Design review of an antibody Fv against a bacterial pseudaminic acid biosynthesis-associated methylase

Target sequence: MHNSSILDFVPSRQWDLTLIKGVLIHINPEALPQVYDKLFAACGSYLMVTEYYNPVPVAIPYRGHTDRLFKRDFAGEVMDRHPQLQLVDYGFVYHRDPNFPQDDITFFLMKKQ

Starting Fv, with heavy (HC) and light (LC) chains each numbered sequentially: VH: QVQLVQSGAEVKKPGSSVKVSCKASGGSSSNFILSWVRQAPGQGLEWMGWIIPNFGVTNYAQKFQGRVIITADESSNTAYMELNSLKSEDTAVYYCAKNPFGDFGFIFIAHINSPGIWGQGTMVTVSS VL: DIVLTQTPLSLPVSLGDQASISCRSSQSVVDNDGNNRLHWYLQKPGQSPKLLIYKMTNQFSGVPDRFSGSGSGTDFTLKISRVEAEDLGVYFCSQDIFILSYTFGAGTKLELK

Here is the predicted structure of the unmutated complex.
């Protein structure tokens, strides 16, 4: 039931740039394909995924729960499901970067072909 | 309502660098694309690159790749454009300009239209 | 990559005249949604550019009805039905079909005869 507002979201149009940050990590993995389809449908040109990355799916213990925080290759999974998306840029925002002081996070910028 | 205020004019020698600031005031959201555009005297407009300040993501026009660095300080609502290895043809007015985002609470969206909010411009003169 | 060619480069007018300014793109600027991503700005002396028309036909907030845009694909026209003194300045077309390839025309100076 986490982030149920995105699961209820029905995109009525496309946007030049669609960004998601810190949301996919809290989605039940079984619901991720549906969310990927919604992001793709909302994307007219560019999709940016900014999440905690891991090359393999893992569930992270969070306040005594094992079903609330997930790390995985979200951008790779979205591109595998929607091959029209092509990776344009990616990067790592380091928590000690004085220009962007936040938790370590990765971004992936994809263009819809 | 939202205003973009830029740093003052600068005179630079060839081979040096310039760093122009752009401070946003009166705005309620830091979710936006900030572009830098320059205009040589008597000439047209030339896009240099953009930044999404709160994401730290930049994108540069190919002509300026390797010479331009766009950064932001979210705590002061100020963005910066630094142009290195200045040449006389870099003499121009440098503008910052802003496109807003929409926000659904779980995603952010933008139409990348032409920017509607522009700074007043910063004249940079490169001469020996 | 996409070159915008404006004609004429200088357009002398009398107040009250109708004026037409052309912009031709080297490639189509029609996006996946069918929008012509061609925009028009006015720059008055000593001022920053101001947006007039976006996506070919849409008037930006506060722009007088005497400004209109038309065209398709590669050929675009800005019309001013009755030129007023405040309309004098340089008009630029611009395109943003690709987020990485944002370009402007060289400008058309609208000036009193």

All structures and binding effects were computed rather than measured, and may be mistaken.

1. The predicted effect of changing HC I to W at position 107 and H to E at position 111, judged against the starting design, was a reduction in binding. Neither design could be placed reliably on the target, so no contact explained the loss, and neither change could be blamed alone.

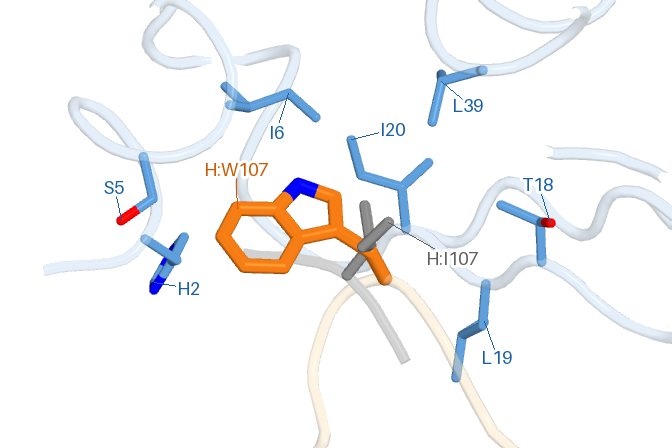
HC I to W at position 107 near target I6, T18 and I20, with the old side chain gray, the new one orange and target residues blue. These views use one predicted model apiece and draw its polar contacts as dashes; the discussion ignores those that don't recur across predictions.

2. Introduced into the starting design, HC I to D at position 109 and I to Y at position 112 produced a predicted loss in binding. These changes added charge and aromatic bulk to CDR-H3, but its position on the target remained uncertain.

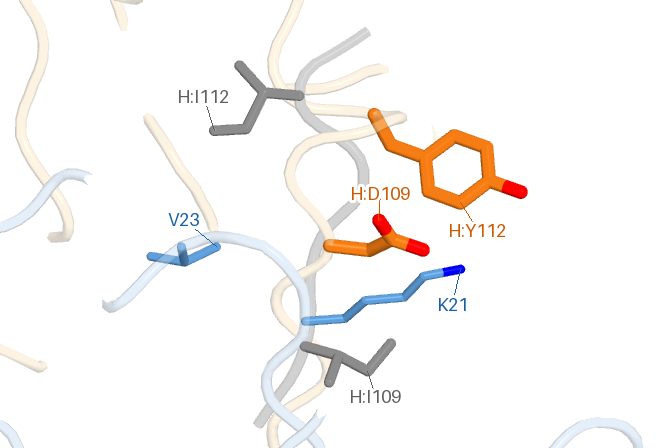
HC I to D at position 109 and I to Y at position 112 near target K21 and V23, with the old binder laid onto the new pose.

3. HC F to Q at position 106 came out worse than the starting design in the predictions. A polar amide replaced an aromatic ring in CDR-H3, with no dependable structure to show what either touched.

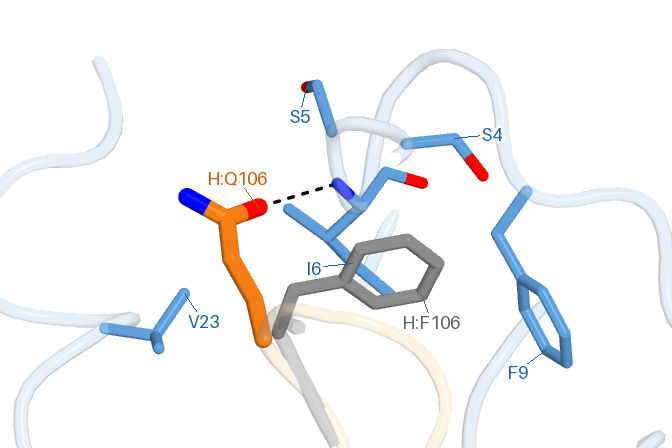
HC F to Q at position 106, with target S5, I6 and F9.

4. Per the model, HC I to P at position 107 with F to Y at position 108 probably lowered affinity relative to the starting design. Proline may have constrained CDR-H3 unfavorably, but the changes were not separated and the binding geometry stayed unresolved.

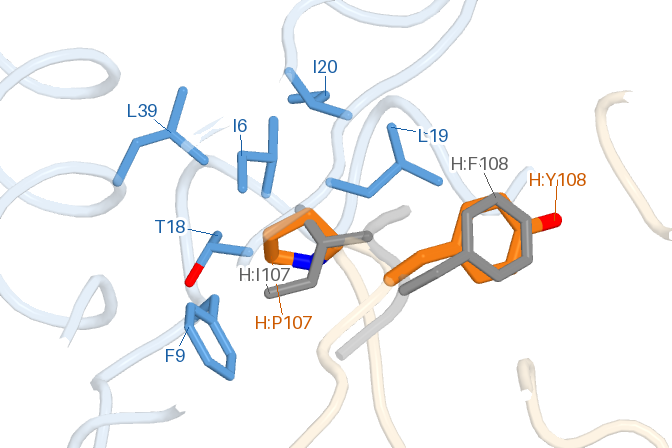
HC I to P at position 107 and F to Y at position 108, with target F9, L19 and I20.

5. The computed effect of HC I to P at position 112, judged against the starting design, was weaker binding. Proline removed a backbone hydrogen-bond donor from CDR-H3, a possible cause that the uncertain structures could not confirm.

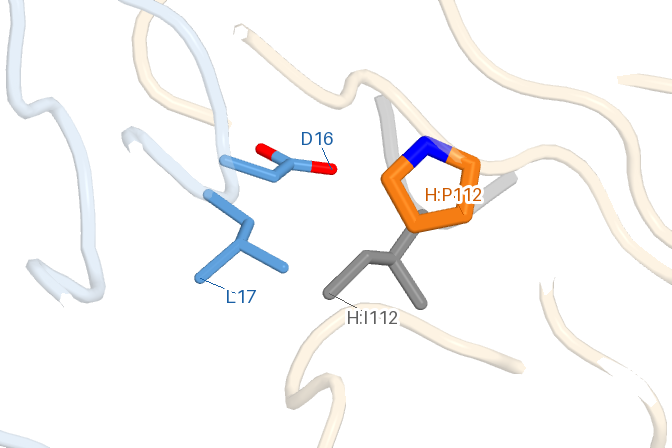
HC I to P at position 112, with target D16 and L17.

6. Introduced into the starting design, HC F to Y at position 104 made about no difference to predicted binding. The added hydroxyl in CDR-H3 seemed tolerated, but the pose remained doubtful and the change was not kept.

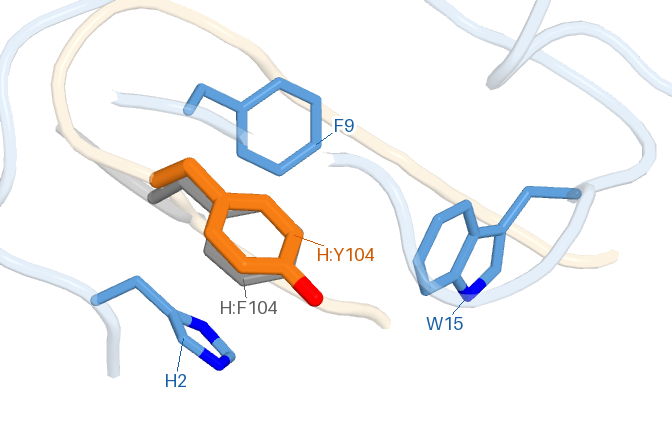
HC F to Y at position 104, with target H2, F9 and W15.

7. LC R to L at position 37, set against the starting design, was predicted to bind worse. CDR-L1 lost a positive charge, though neither structure was reliable enough to identify a partner for it.

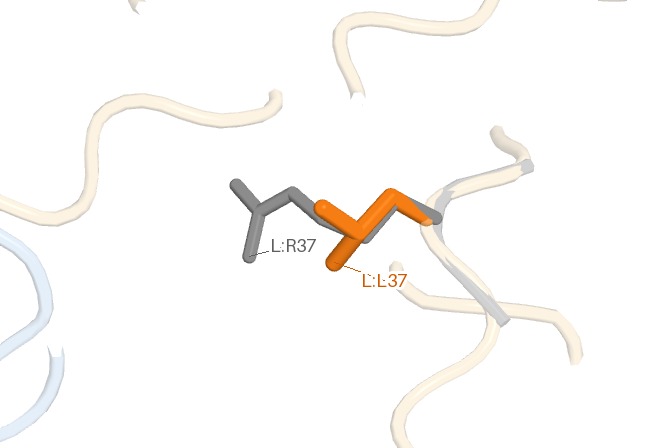
LC R to L at position 37, with the old binder laid onto the new pose and no target residue close enough to draw.

8. Per the model, HC I to P at position 109 with LC R to K at position 37 probably lowered affinity. The variant stiffened CDR-H3 and preserved the CDR-L1 charge, but offered no trustworthy contacts to interpret. The starting design remained the best design so far.

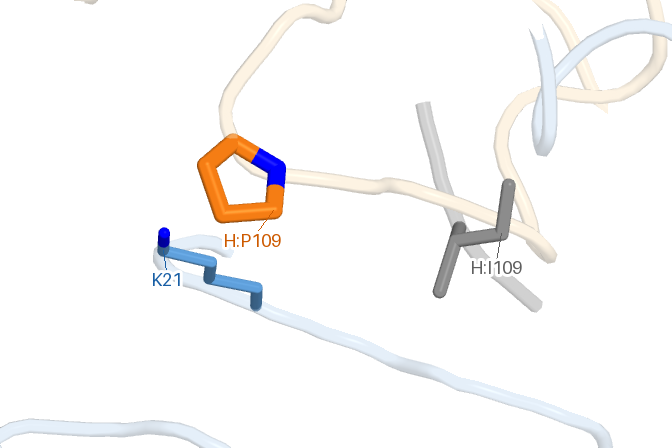
HC I to P at position 109 near target K21, with the old binder laid onto the new pose.

9. The effect of HC I to L at position 107 on predicted binding, judged against the starting design, was an improvement. The Fv now had a credible placement, with HC L107 resting against target F9, T18 and I20. Since the two side chains are isomers, leucine's branching presumably suited this largely nonpolar patch better. This variant became the best design so far.

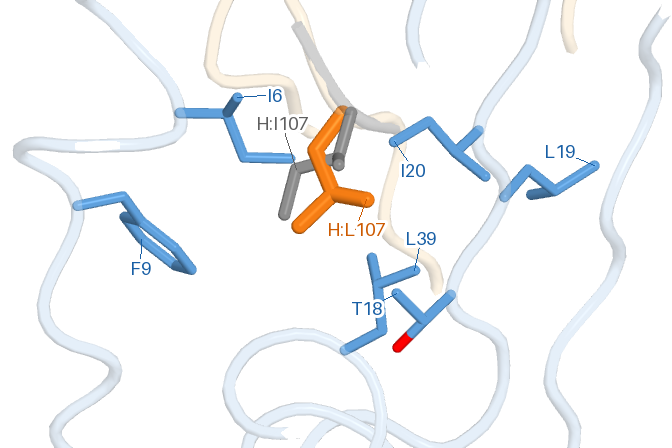
HC I to L at position 107, with target F9, T18 and I20.

10. Introduced into the best design so far, HC H to D at position 111 produced a predicted gain in binding and was kept. Histidine had hydrogen-bonded to target R13 and leaned on W15. Aspartate instead formed a salt bridge with R13 and a hydrogen bond to the backbone of target D16. These apparently outweighed the lost packing and the nearby negative charge of D16.

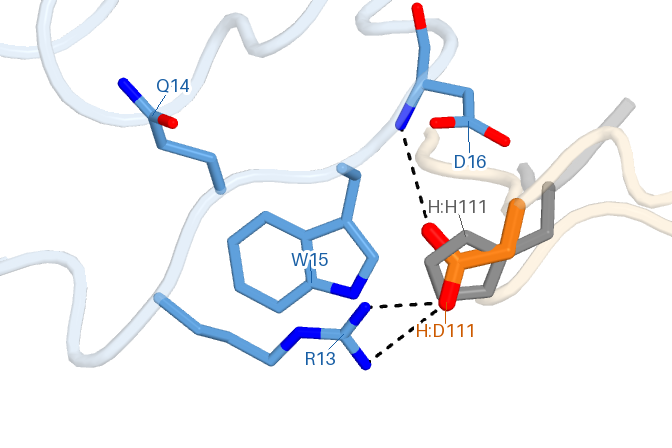
HC H to D at position 111, with target R13, W15 and D16.

11. HC F to Y at position 108 with LC D to T at position 33 was computed to bind better than the best design so far, and both were carried forward. HC Y108 retained phenylalanine's packing and backbone hydrogen bond with target L19. LC T33 sat against target G44, whereas aspartate had only grazed Q14 and G44. Elsewhere, HC F101 lost contact with L19. The closer CDR-L1 fit may have helped, but neither change was tested alone.

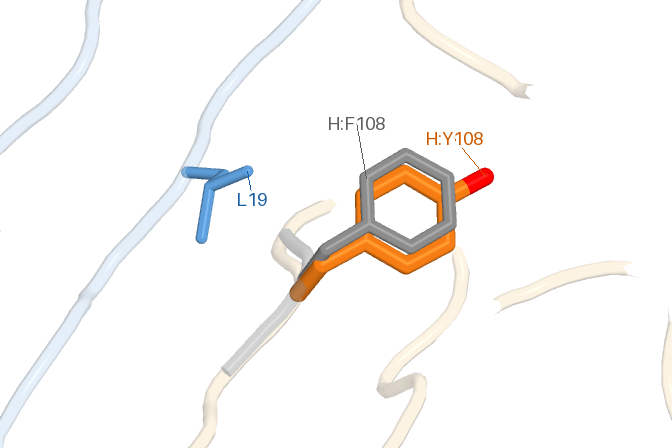
HC F to Y at position 108, with target L19.

12. Per the model, HC L to T at position 107 probably lowered affinity sharply from the best design so far. Threonine hydrogen-bonded to the backbone of target L19 but gave up leucine's contacts with F9 and I20. A polar bond seemed a poor substitute for well-fitted nonpolar bulk, and leucine stayed.

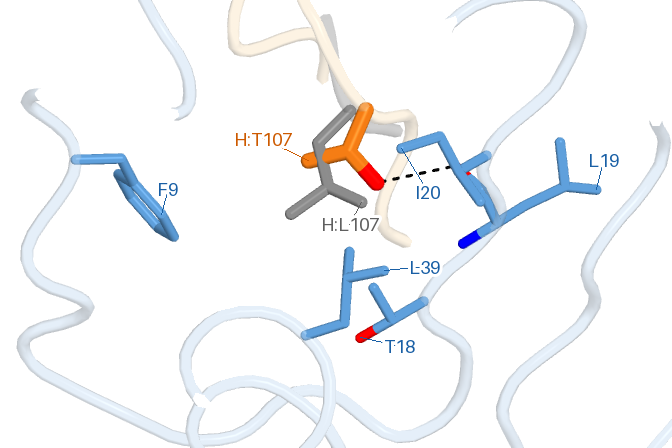
HC L to T at position 107, with target F9, L19 and I20.

13. The modelled effect of HC I to L at position 112, judged against the best design so far, was stronger binding, and the change was kept. Both residues lay against target D16 and L17 and hydrogen-bonded to D16 through their own backbone. Local contacts therefore did not explain the gain, although HC F101 regained target L19, suggesting a subtle adjustment of CDR-H3.

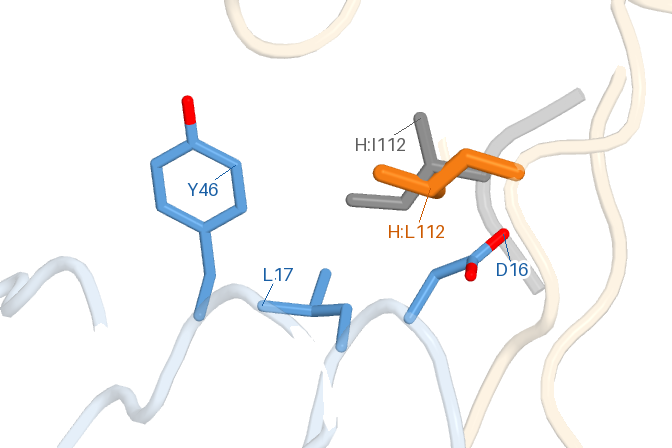
HC I to L at position 112, with target D16, L17 and Y46.

14. Introduced into the best design so far, LC F to V at position 98 produced a loss in predicted binding and was dropped. Either side chain only brushed target Y46, leaving the result unexplained by contacts. The ring may have supported the shape of CDR-L3.

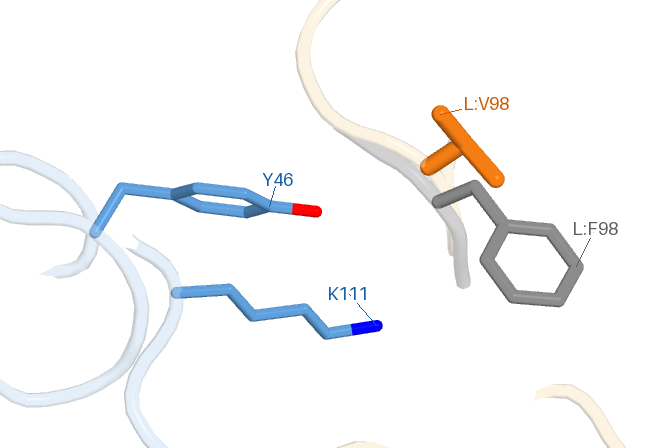
LC F to V at position 98, with target Y46 and K111.

15. HC F to S at position 55, compared with the best design so far, was predicted to bind better and was retained. In CDR-H2, phenylalanine had pressed against target L19, K21 and T50. Serine instead made a hydrogen bond through its backbone to target Q102, while LC I99 gained packing against target L109. Removing the ring may have let the Fv settle more favorably.

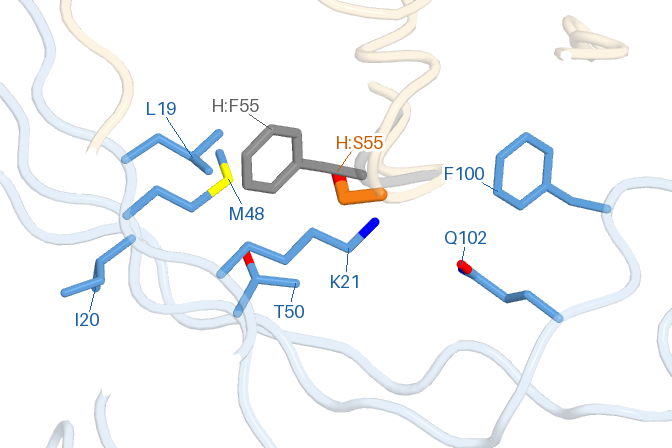
HC F to S at position 55, with target L19, K21, T50 and Q102.

16. Per the model, HC I to F at position 109 probably cut affinity far below that of the best design so far, and it was discarded. The ring kept isoleucine's contacts with target W15 and T18 and added F9. HC F32 also gained target L17 and L19, and HC F106 gained V23. However, HC F101 lost L17 and L19, and HC F104 lost W15. The larger side chain apparently rearranged the interface at a cost the new contacts did not repay.

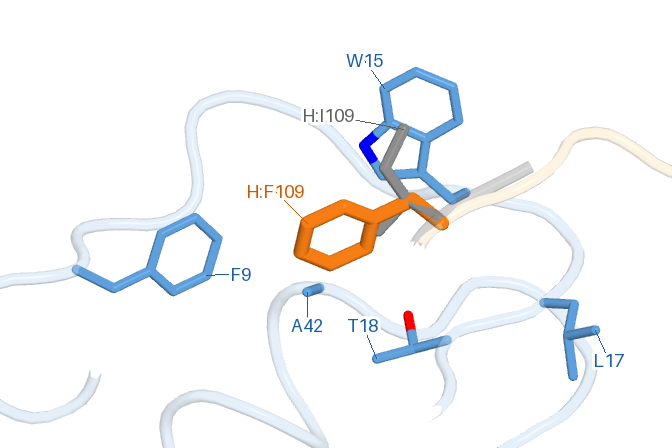
HC I to F at position 109, with target F9, W15 and T18.

Variant 15 was the best overall, with a confidently modelled interface and far better predicted binding than the start. It carried HC S55, L107, Y108, D111 and L112, plus LC T33.

Final sequence: VH: QVQLVQSGAEVKKPGSSVKVSCKASGGSSSNFILSWVRQAPGQGLEWMGWIIPNSGVTNYAQKFQGRVIITADESSNTAYMELNSLKSEDTAVYYCAKNPFGDFGFLYIADLNSPGIWGQGTMVTVSS VL: DIVLTQTPLSLPVSLGDQASISCRSSQSVVDNTGNNRLHWYLQKPGQSPKLLIYKMTNQFSGVPDRFSGSGSGTDFTLKISRVEAEDLGVYFCSQDIFILSYTFGAGTKLELK

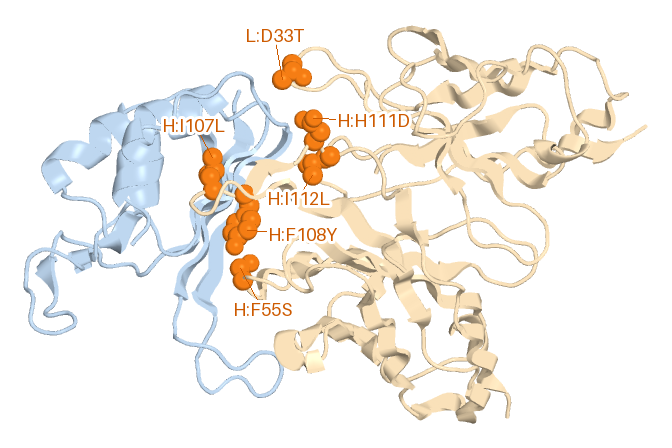
The whole final complex, with the target pale blue, the binder pale orange and side chains that differ from the start as orange spheres.

The predictions favored a largely hydrophobic CDR-H3, with HC Y108 and A110 pairing backbone to backbone with target D16, L17 and L19. Aromatic HC F104 and F106 and aliphatic L107 and I109 covered the patch around target F9, W15, T18 and I20. Shape seemed to matter, since leucine beat isoleucine at HC positions 107 and 112.

Around that core, the predictions favored complementary charges, with acidic HC D111 facing target R13 and basic LC R37 and K55 facing target D16. They also preferred small serine to phenylalanine at HC position 55, while neighboring HC I52 and V57 packed against target M48. They disfavored polar replacements at HC 106 and 107, phenylalanine at HC 109, proline at HC 112, leucine in place of LC R37 and valine in place of LC F98. Every variant that added proline to CDR-H3 fared worse, though only the change at position 112 was tested alone.